Swapping interface residues in a nanobody against a YokE-like PH domain

The surface this nanobody covers is a helix near the end of the target chain, the short tail after it, and a neighbouring strand with nearby loops. The target is a YokE-like PH domain-containing protein from Amedibacillus dolichus. All structures and changes in binding described here are computed, not measured.

Target sequence: MAISLNNESMDNALKPITDANETILAKTWGTINYTPKLNSYRVDSSKSSIGFQNIYAYVALSNTHIKIITLHSLDTTRTTGLFNIPLSDITASKIHKGILKSHLQLEFNQEKIKILWLNSSTISEFKNQKSNVEAFCDFFHHV

Starting nanobody: EVQLVESGGGLVQAGGSLRLSCVASGILFSSERSAWYRQPPGNERDWVATISPDGRRYADSVKGRFTVSRDNAKNTLYLQMNSLEPEDTATYYCWDRGRQIWGQGTLVTVSS

This is the structural model for those sequences.
């Protein structure tokens, strides 16, 4: 069993949830911490009511949404769930760009998700992680 | 009716310089957040630089070589690109966060 994070797999997972008018601004992989307070989002039914910690995910930013595609913990070639969060639903965000690691906390619809990134990675099949994390950090940089 | 139009791209030898312009119509660039992105051939669109009220930010790959600026009287966003490298070859796009629109792009080719 190997971790297989790559841009083709991410693009395939993004295609059905990306509108024709939507432009993807950044594509990353990271880990997600999520503890649901409400049953307002559908994630894989085997996981949604309990939440999860340190689950691999593809995380994309578009001009209108943040897209989070959670991956199976034992087989990262399998997707397990989806958050397609309109930017207009985000009520708070906190971004921190470190030298080696970065993180973003989002609040939306009374829910909270924490996204953690390695700014670069030895997973060689996933291209441009560093520059894409920079783009996320710029987008969520508060004045 | 709202448009962003990039210009100033072209063919340049490595080590050279170009200044890109993005003229807006139907909107004002004033104190809004605006950015340059680029799309290398066969690759995804990458963030390059942002100008906002709190300053200017750059991708690490262009820091020290590129400068973003704005002339509000001309309603124009600029990207000054110095010390160009072949890896800077891309179609460059300006983007306005407030209206969430893109220009059509201007091609920059850097030859060695």
């Amino acid at each position: 069993m190997a971790i297989s994070l790559n841009n083709e797999s991410m693009d395939n997972a993004l295609k059905p949830i990306t509108d024709a008018n939507e432009t993807i601004l950044a594509k990353t992989w990271g880990t997600i911490n999520y503890t649901p307070k409400l049953n307002s989002y559908r994630v894989d039914s085997s996981k949604s009511s309990i939440g999860f910690q340190n689950i691999y995910a593809y995380v994309a930013l578009s001009n209108t949404h943040i897209k989070i595609i959670t991956l199976h913990s034992l087989d990262t070639t399998r997707t397990t769930g989806l958050f397609n969060i309109p930017l207009s639903d985000i009520t708070a965000s906190k971004i921190h760009k470190g030298i080696l690691k970065s993180h973003l906390q989002l609040e939306f619809n009374q829910e909270k998700i924490k996204i953690l990134w390695l700014n670069s990675s030895t997973i060689s099949e996933f291209k441009n992680q560093k520059s894409n994390v920079e783009a996320f950090c710029d987008f969520f940089h508060h004045v | 009716e709202v448009q962003l139009v990039e210009s100033g791209g072209g063919l340049v030898q490595a080590g050279g310089s170009l200044r890109l312009s993005c003229v807006a119509s139907g909107i004002l660039f004033s104190s809004e957040r605006s950015a340059w992105y680029r799309q290398p051939p066969g690759n995804e669109r990458d963030w390059v630089a942002t100008i906002s009220p709190d300053g200017r930010r750059y991708a690490d790959s262009v820091k020290g070589r590129f400068t973003v600026s704005r002339d509000n009287a001309k309603n124009t966003l600029y990207l000054q690109m110095n010390s160009l490298e072949p890896e800077d070859t891309a179609t460059y796009y300006c983007w306005d966060r407030g209206r969430q629109i893109w220009g059509q792009g201007t091609l920059v080719t850097v030859s060695s």

Numbering runs sequentially along each chain and follows no antibody scheme. Every swap is in the nanobody, and each step is compared with the working design, meaning the best one so far.

1. The first swap is p.Thr50Asp in CDR2, where threonine lies against target Asp138 and hydrogen bonds to it. Here's what it does to this binder: it lowers predicted affinity. The variant has no reliable pose, and the starting design stays. A carboxylate probably repels Asp138 where the hydroxyl could donate a hydrogen bond.

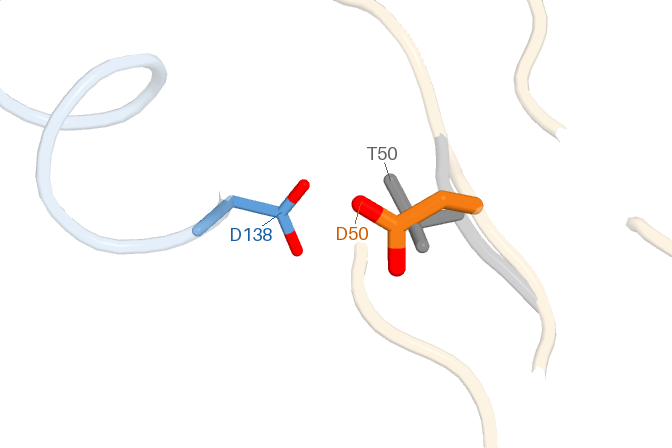
The swap p.Thr50Asp is overlaid on the earlier pose beside target Asp138, with the old side chain gray, the new one orange and target residues blue. These views use one predicted model apiece and draw its polar contacts as dashes; some don't hold up in repeat predictions, and the text doesn't count them.

2. In p.Arg57Gly/p.Arg97Asn, two arginines change. Arg57 in CDR2 forms a salt bridge with target Asp138 and touches target His141, while Arg97 in CDR3 rests on target Phe139 and bonds to its backbone. On this prediction, the pair would make binding weaker. No dependable pose emerges, and the pair is dropped. Both replacements may be too short to reach the old partners.

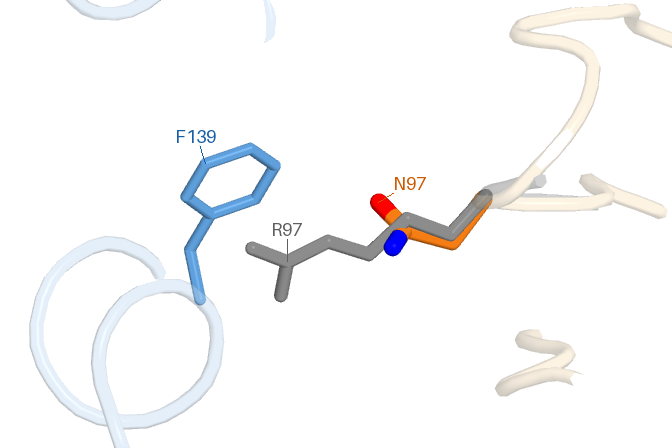
Here p.Arg97Asn is overlaid on the earlier pose near target Phe139.

3. Next comes p.Arg33Lys/p.Arg97Tyr. Arg33 in CDR1 hydrogen bonds to the target backbone at Asp138, Phe139 and His141, and Arg97 meets target Phe139. Once these swaps are in the sequence, affinity is expected to be higher, so both enter the working design. Lys33 keeps the bond to Asp138, and Tyr97 lies against Phe139 without the backbone bond. Elsewhere, binder Asp60 gains a salt bridge to target Lys97, and binder Trp95 reaches target Asn63. Packing between aromatic rings may help, though neither swap can be credited alone.

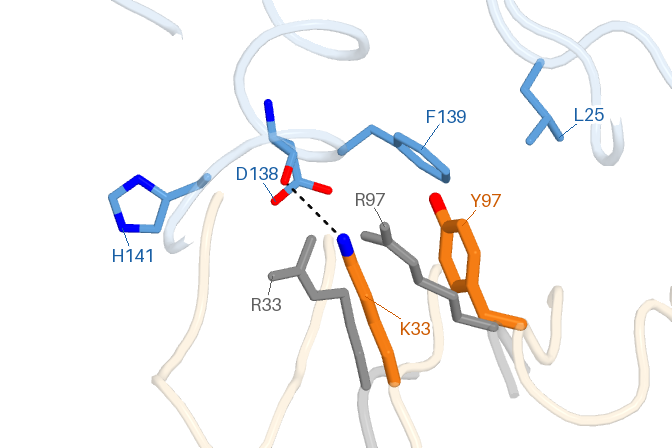
The pair p.Arg33Lys/p.Arg97Tyr appears with target Leu25, Asp138, Phe139 and His141.

4. With p.Lys33Asn/p.Tyr97His, the residues replaced are the lysine bonded to target Asp138 and the tyrosine against target Phe139. When it comes to this pair, predicted binding gets much worse, and it is discarded. The variant cannot be placed reliably. Asparagine may lack the reach and charge to engage the end of the target helix, although this step cannot separate the two swaps.

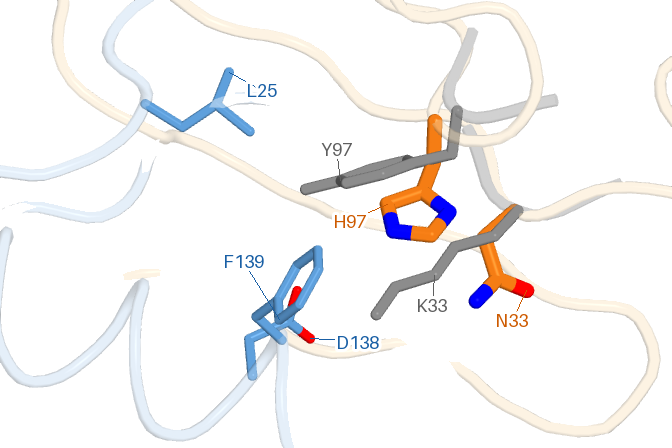
An overlay on the earlier pose shows p.Lys33Asn/p.Tyr97His near target Leu25, Asp138 and Phe139.

5. The pair p.Ser31Asn/p.Ser34Ile changes two CDR1 serines, neither in steady contact with the target. Swapping it in is predicted to leave the nanobody a stronger binder, and both changes are kept. The new residues make no lasting target contact either, though binder Gln100 now rests against target Asn63. Direct contacts don't explain the gain; an effect on loop shape is one possibility.

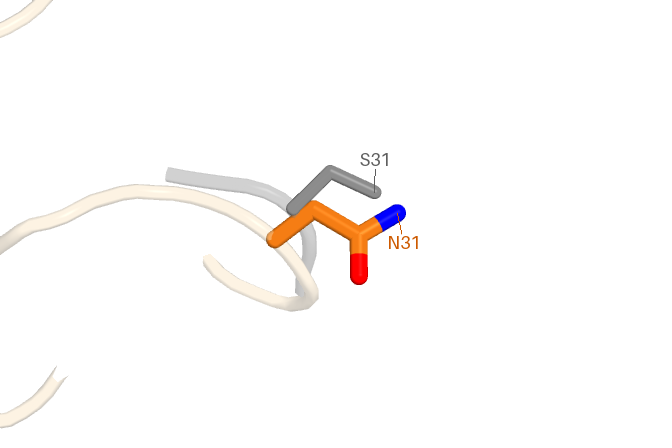
The swap p.Ser31Asn is shown with no target residue near enough to draw.

6. In p.Thr50Ile/p.Arg57Tyr, both old residues engage target Asp138, by hydrogen bond and salt bridge respectively, and Arg57 also touches target His141. Here's what the pair does: it sharply lowers predicted affinity. It gives no trustworthy pose and is set aside. Removing a hydroxyl at one position and a positive charge at the other probably leaves Asp138 poorly partnered.

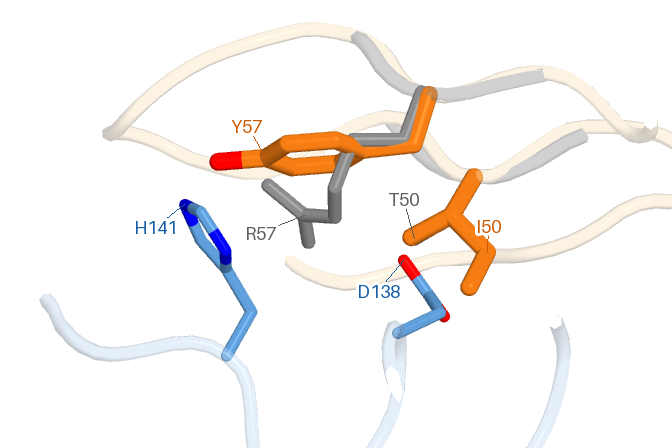
Target Asp138 and His141 are drawn with p.Thr50Ile/p.Arg57Tyr, overlaid on the earlier pose.

7. The swaps p.Ala59Phe/p.Tyr97Trp enlarge a CDR2 alanine that grazes target Glu134 and the ring that lies on target Phe139. On this prediction, they would make binding far weaker, so the working design stands. The new contacts are uncertain. Either large aromatic group could be hard to accommodate.

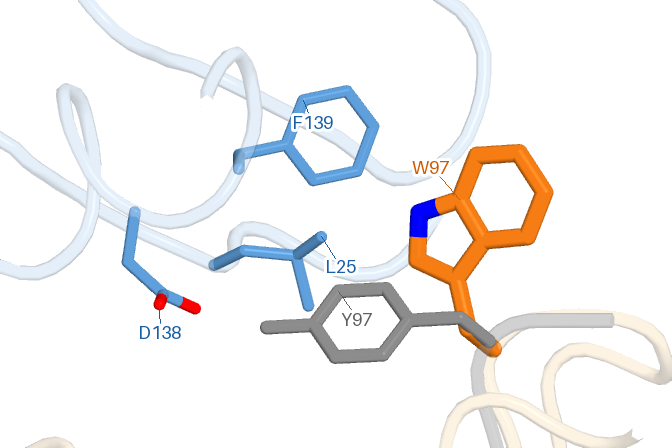
The swap p.Tyr97Trp appears among target Leu25, Asp138 and Phe139.

8. Now take p.Lys33Val/p.Asp54Ser. Lys33 bonds to the backbone of target Asp138, and Asp54 in CDR2 leans on target Val143. Once the pair is in the sequence, computed affinity is much lower, and it is not kept. No clear binding arrangement is found. Valine's side chain cannot donate a hydrogen bond, a plausible cause, though Ser54 may contribute.

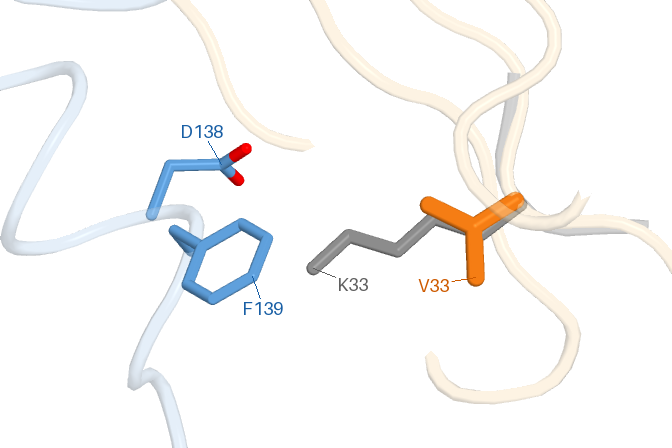
Here p.Lys33Val is laid onto the earlier pose beside target Asp138 and Phe139.

9. The pair p.Thr50Asn/p.Arg57Asn puts amides in place of the hydroxyl and guanidinium that hold target Asp138. When it comes to these swaps, modelled binding gets far worse. The pose is unresolved, and neither is retained. Polarity alone seems insufficient here, perhaps because the acid needs partners of the right length and charge.

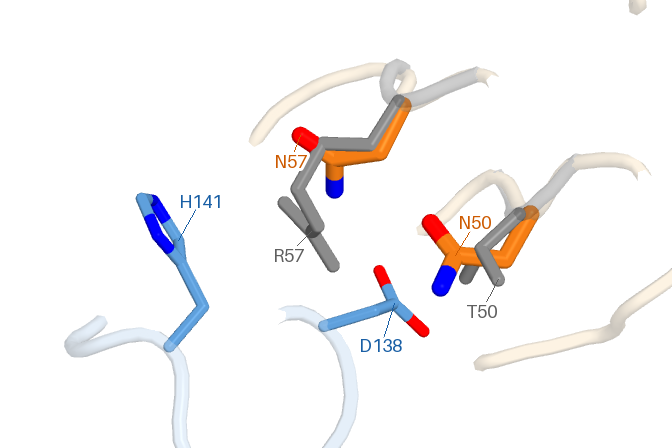
An overlay on the earlier pose shows p.Thr50Asn/p.Arg57Asn with target Asp138 and His141.

10. With p.Lys33Arg/p.Tyr97Phe, the lysine bonded to target Asp138 returns to arginine, and the ring on target Phe139 sheds its hydroxyl. Swapping these in is expected to leave a much weaker binder, so the working design is unchanged. There is no reliable pose to explain it. Since Arg33 makes backbone bonds in the starting design, the missing hydroxyl is a suspect, but arginine might also fit poorly in the altered CDR1.

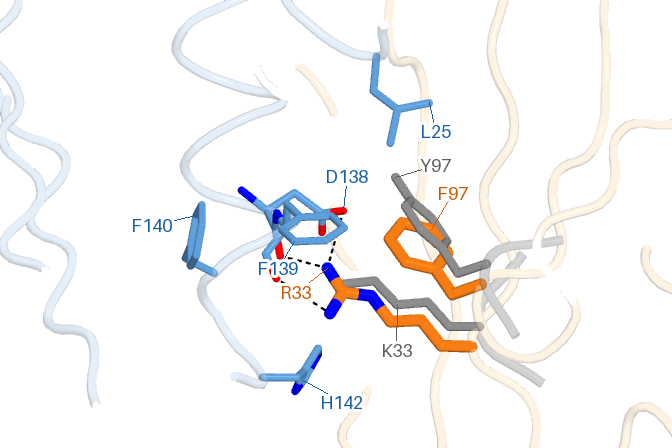
The pair p.Lys33Arg/p.Tyr97Phe appears with target Leu25, Asp138, Phe139, Phe140 and His142.

11. In p.Asp54Phe/p.Arg57Tyr, aromatic residues replace the aspartate against target Val143 and the arginine against target Asp138 and His141. Here's what that does: it greatly lowers computed affinity, and the pair is dropped. The model finds no convincing placement. Tyrosine cannot replace the salt bridge, and the rings may crowd the target's tail.

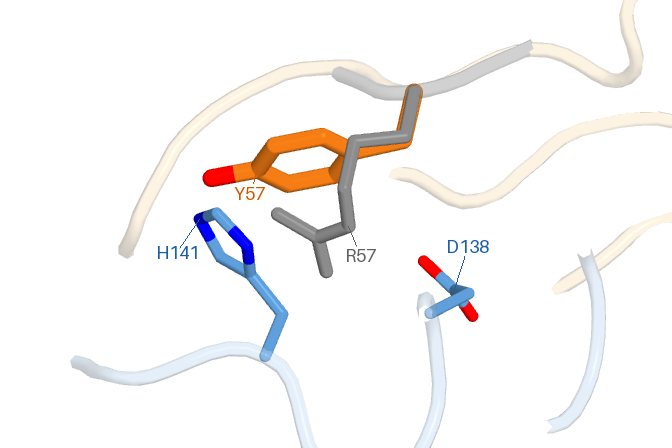
Target Asp138 and His141 are drawn with p.Arg57Tyr, laid onto the earlier pose.

12. The single swap p.Ala59Arg lengthens a residue that only brushes target Glu134. On this prediction, it would make binding stronger, and it joins the working design. Arg59 makes only glancing contact with target Ser131 and Glu134, while binder Asp46 gains a hydrogen bond to Ser131. A flexible positive side chain may ease the repulsion between target Glu134 and binder Asp60, although Arg59 shows no salt bridge.

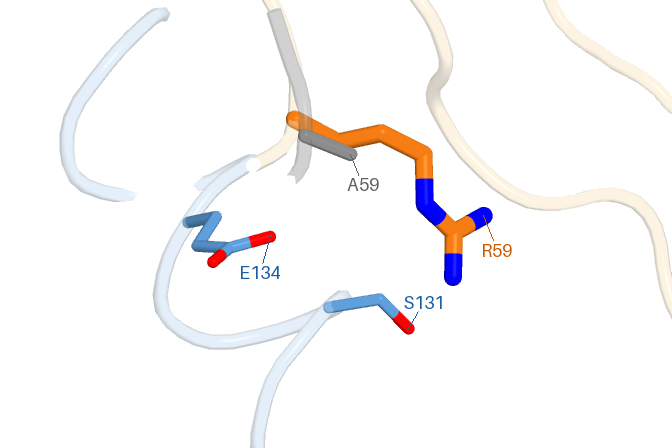
The swap p.Ala59Arg is shown beside target Ser131 and Glu134.

13. Next is p.Thr50Ile/p.Asp54Phe. Thr50 hydrogen bonds to target Asp138, and Asp54 now just skims target His141 and His142. Once both swaps are in, affinity is predicted to be far lower. The variant has no settled pose and is discarded. Losing the hydroxyl is a likely factor, as in every other replacement of Thr50, though the bulk of Phe54 could also matter.

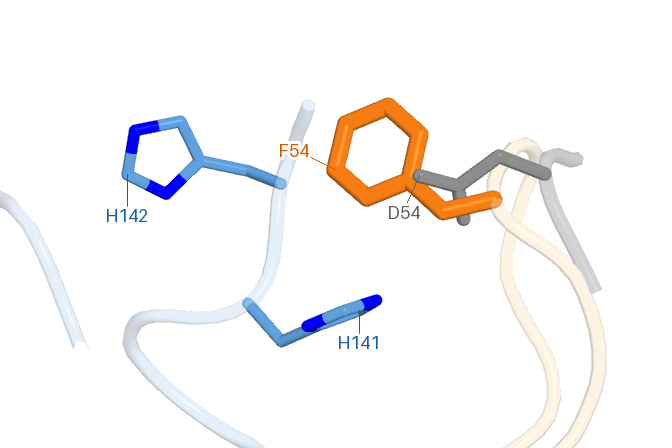
Here p.Asp54Phe is overlaid on the earlier pose near target His141 and His142.

14. On its own, p.Tyr97Ser trades the side chain lying against target Phe139 for a small one that also carries a hydroxyl. When it comes to this swap, predicted binding gets much worse, so tyrosine stays. No new contacts can be assigned with confidence. This isolates position 97 and suggests that a hydroxyl is of little use without the size to reach Phe139.

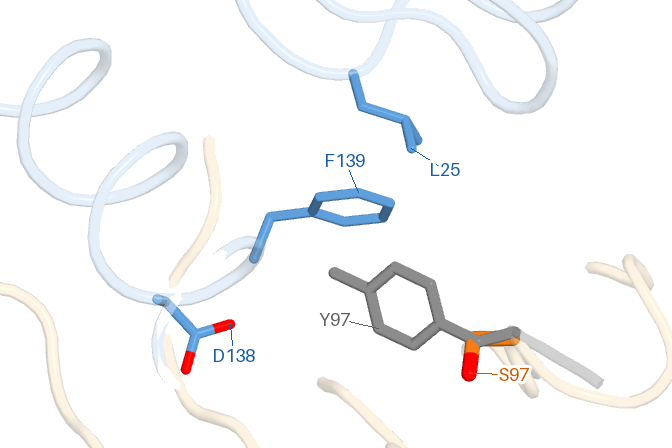
An overlay on the earlier pose shows p.Tyr97Ser with target Leu25, Asp138 and Phe139.

15. The pair p.Asp54Pro/p.Tyr97Asp alters the light contact with target His141 and His142, along with the ring against target Phe139. Swapping it in is predicted to leave a far weaker binder, and it is not carried forward. Its placement is uncertain. A short acid probably suits the nonpolar Phe139 poorly, and proline may distort CDR2.

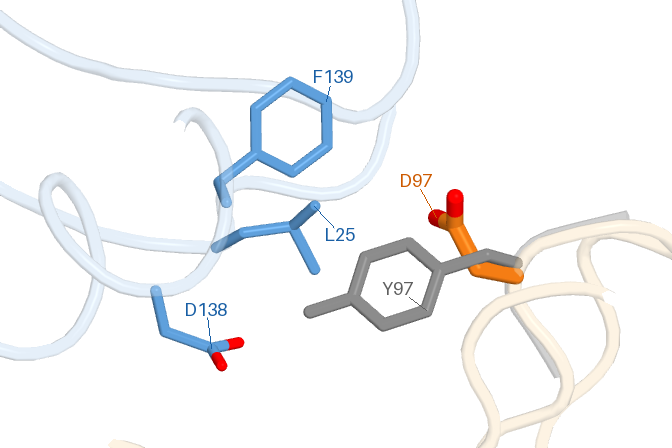
Target Leu25, Asp138 and Phe139 are drawn with p.Tyr97Asp, overlaid on the earlier pose.

16. Both swaps in p.Tyr97His/p.Gln100Arg fall in CDR3. Tyr97 rests on target Phe139, while Gln100 touches target Asn63 and hydrogen bonds to its backbone and side chain. Here's what the pair does: it raises predicted affinity, and both swaps are kept. The pose shifts, with His97 still against Phe139 and Arg100 now on target Leu87. Binder Lys33 gains packing with target Asp138 and backbone bonds to Asp138 and Phe139. Binder Glu44 moves away from the like-charged target Asp11, while hydrogen bonds from binder Tyr37 and Asp46 to target Leu25 and Ser131, respectively, disappear. Better seating at the helix end may outweigh those losses. The result also points to Asn33 as the problem in step 4, although the surrounding sequence differs.

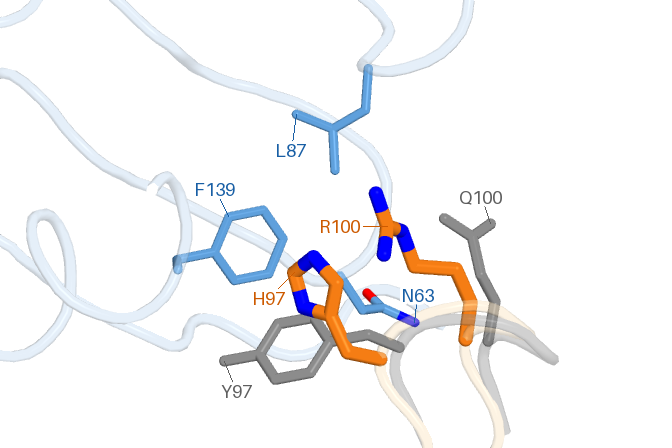
The pair p.Tyr97His/p.Gln100Arg appears with target Asn63, Leu87 and Phe139, with the old binder laid onto the new pose.

17. In p.Lys33Leu/p.Pro53Leu, leucines replace the lysine bonded to the target backbone at Asp138, Phe139 and His141, and a CDR2 proline touching target Val143. On this prediction, the pair would make binding much weaker. It yields no credible pose and is dropped. Leucine cannot supply the lysine's hydrogen bonds, which probably matters, and losing proline may loosen CDR2.

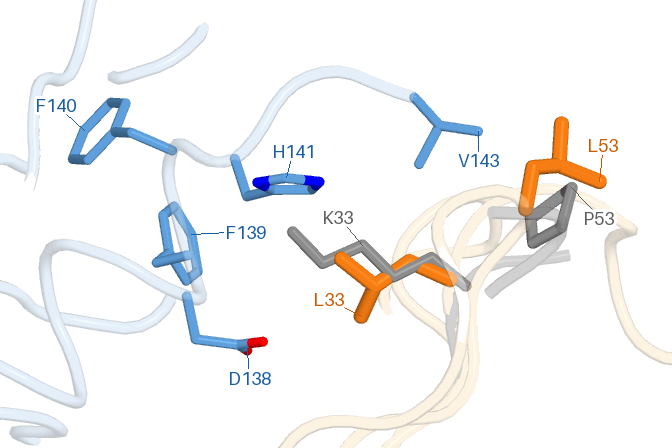
An overlay on the earlier pose shows p.Lys33Leu/p.Pro53Leu with target Asp138, Phe139, Phe140, His141 and Val143.

The best design overall comes from step 16 and is predicted to bind far better than the start. Relative to the starting sequence, it carries p.Ser31Asn/p.Arg33Lys/p.Ser34Ile/p.Ala59Arg/p.Arg97His/p.Gln100Arg.

Final nanobody: EVQLVESGGGLVQAGGSLRLSCVASGILFSNEKIAWYRQPPGNERDWVATISPDGRRYRDSVKGRFTVSRDNAKNTLYLQMNSLEPEDTATYYCWDHGRRIWGQGTLVTVSS

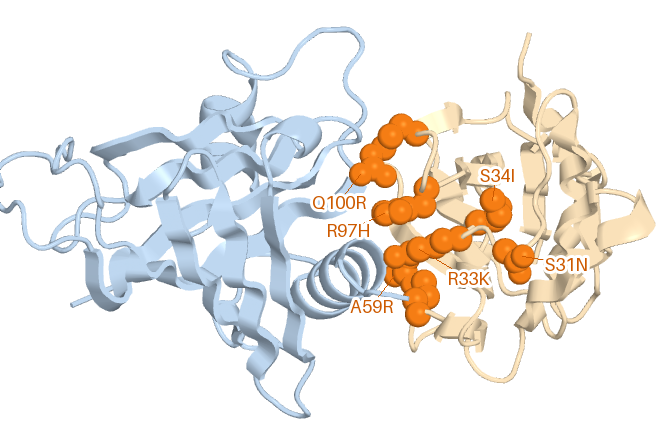
The whole final complex shows the target in pale blue and the binder in pale orange, with side chains that differ from the start as orange spheres.

So what does this target want? The predictions favor a binder built around target Asp138 and the end of its helix. Binder Thr50 offers the acid a hydroxyl, Arg57 offers it a positive charge, and Lys33 reaches the nearby backbone carbonyls. Against target Phe139, they favor a polar ring at binder position 97, either tyrosine or histidine, the latter together with Arg100. They also favor binder Arg59 near target Glu134, and the CDR1 pair Asn31 and Ile34 for reasons that remain unclear.

The binder's framework carries much of the remaining modelled interface, though no step tests it. Tyr37 and Trp102 cover target Leu25, Trp47 lies along the helix, and Glu44 and Asp60 pair with target Lys27 and Lys130.

The clearest things to avoid are an acid at binder position 50 and a side chain as small as serine at 97. On the less direct evidence of paired swaps, the predictions also disfavor uncharged residues at 33 or 57, losing the hydroxyl at 50, replacing Asp54, and bulky or nonpolar rings at 59 or 97.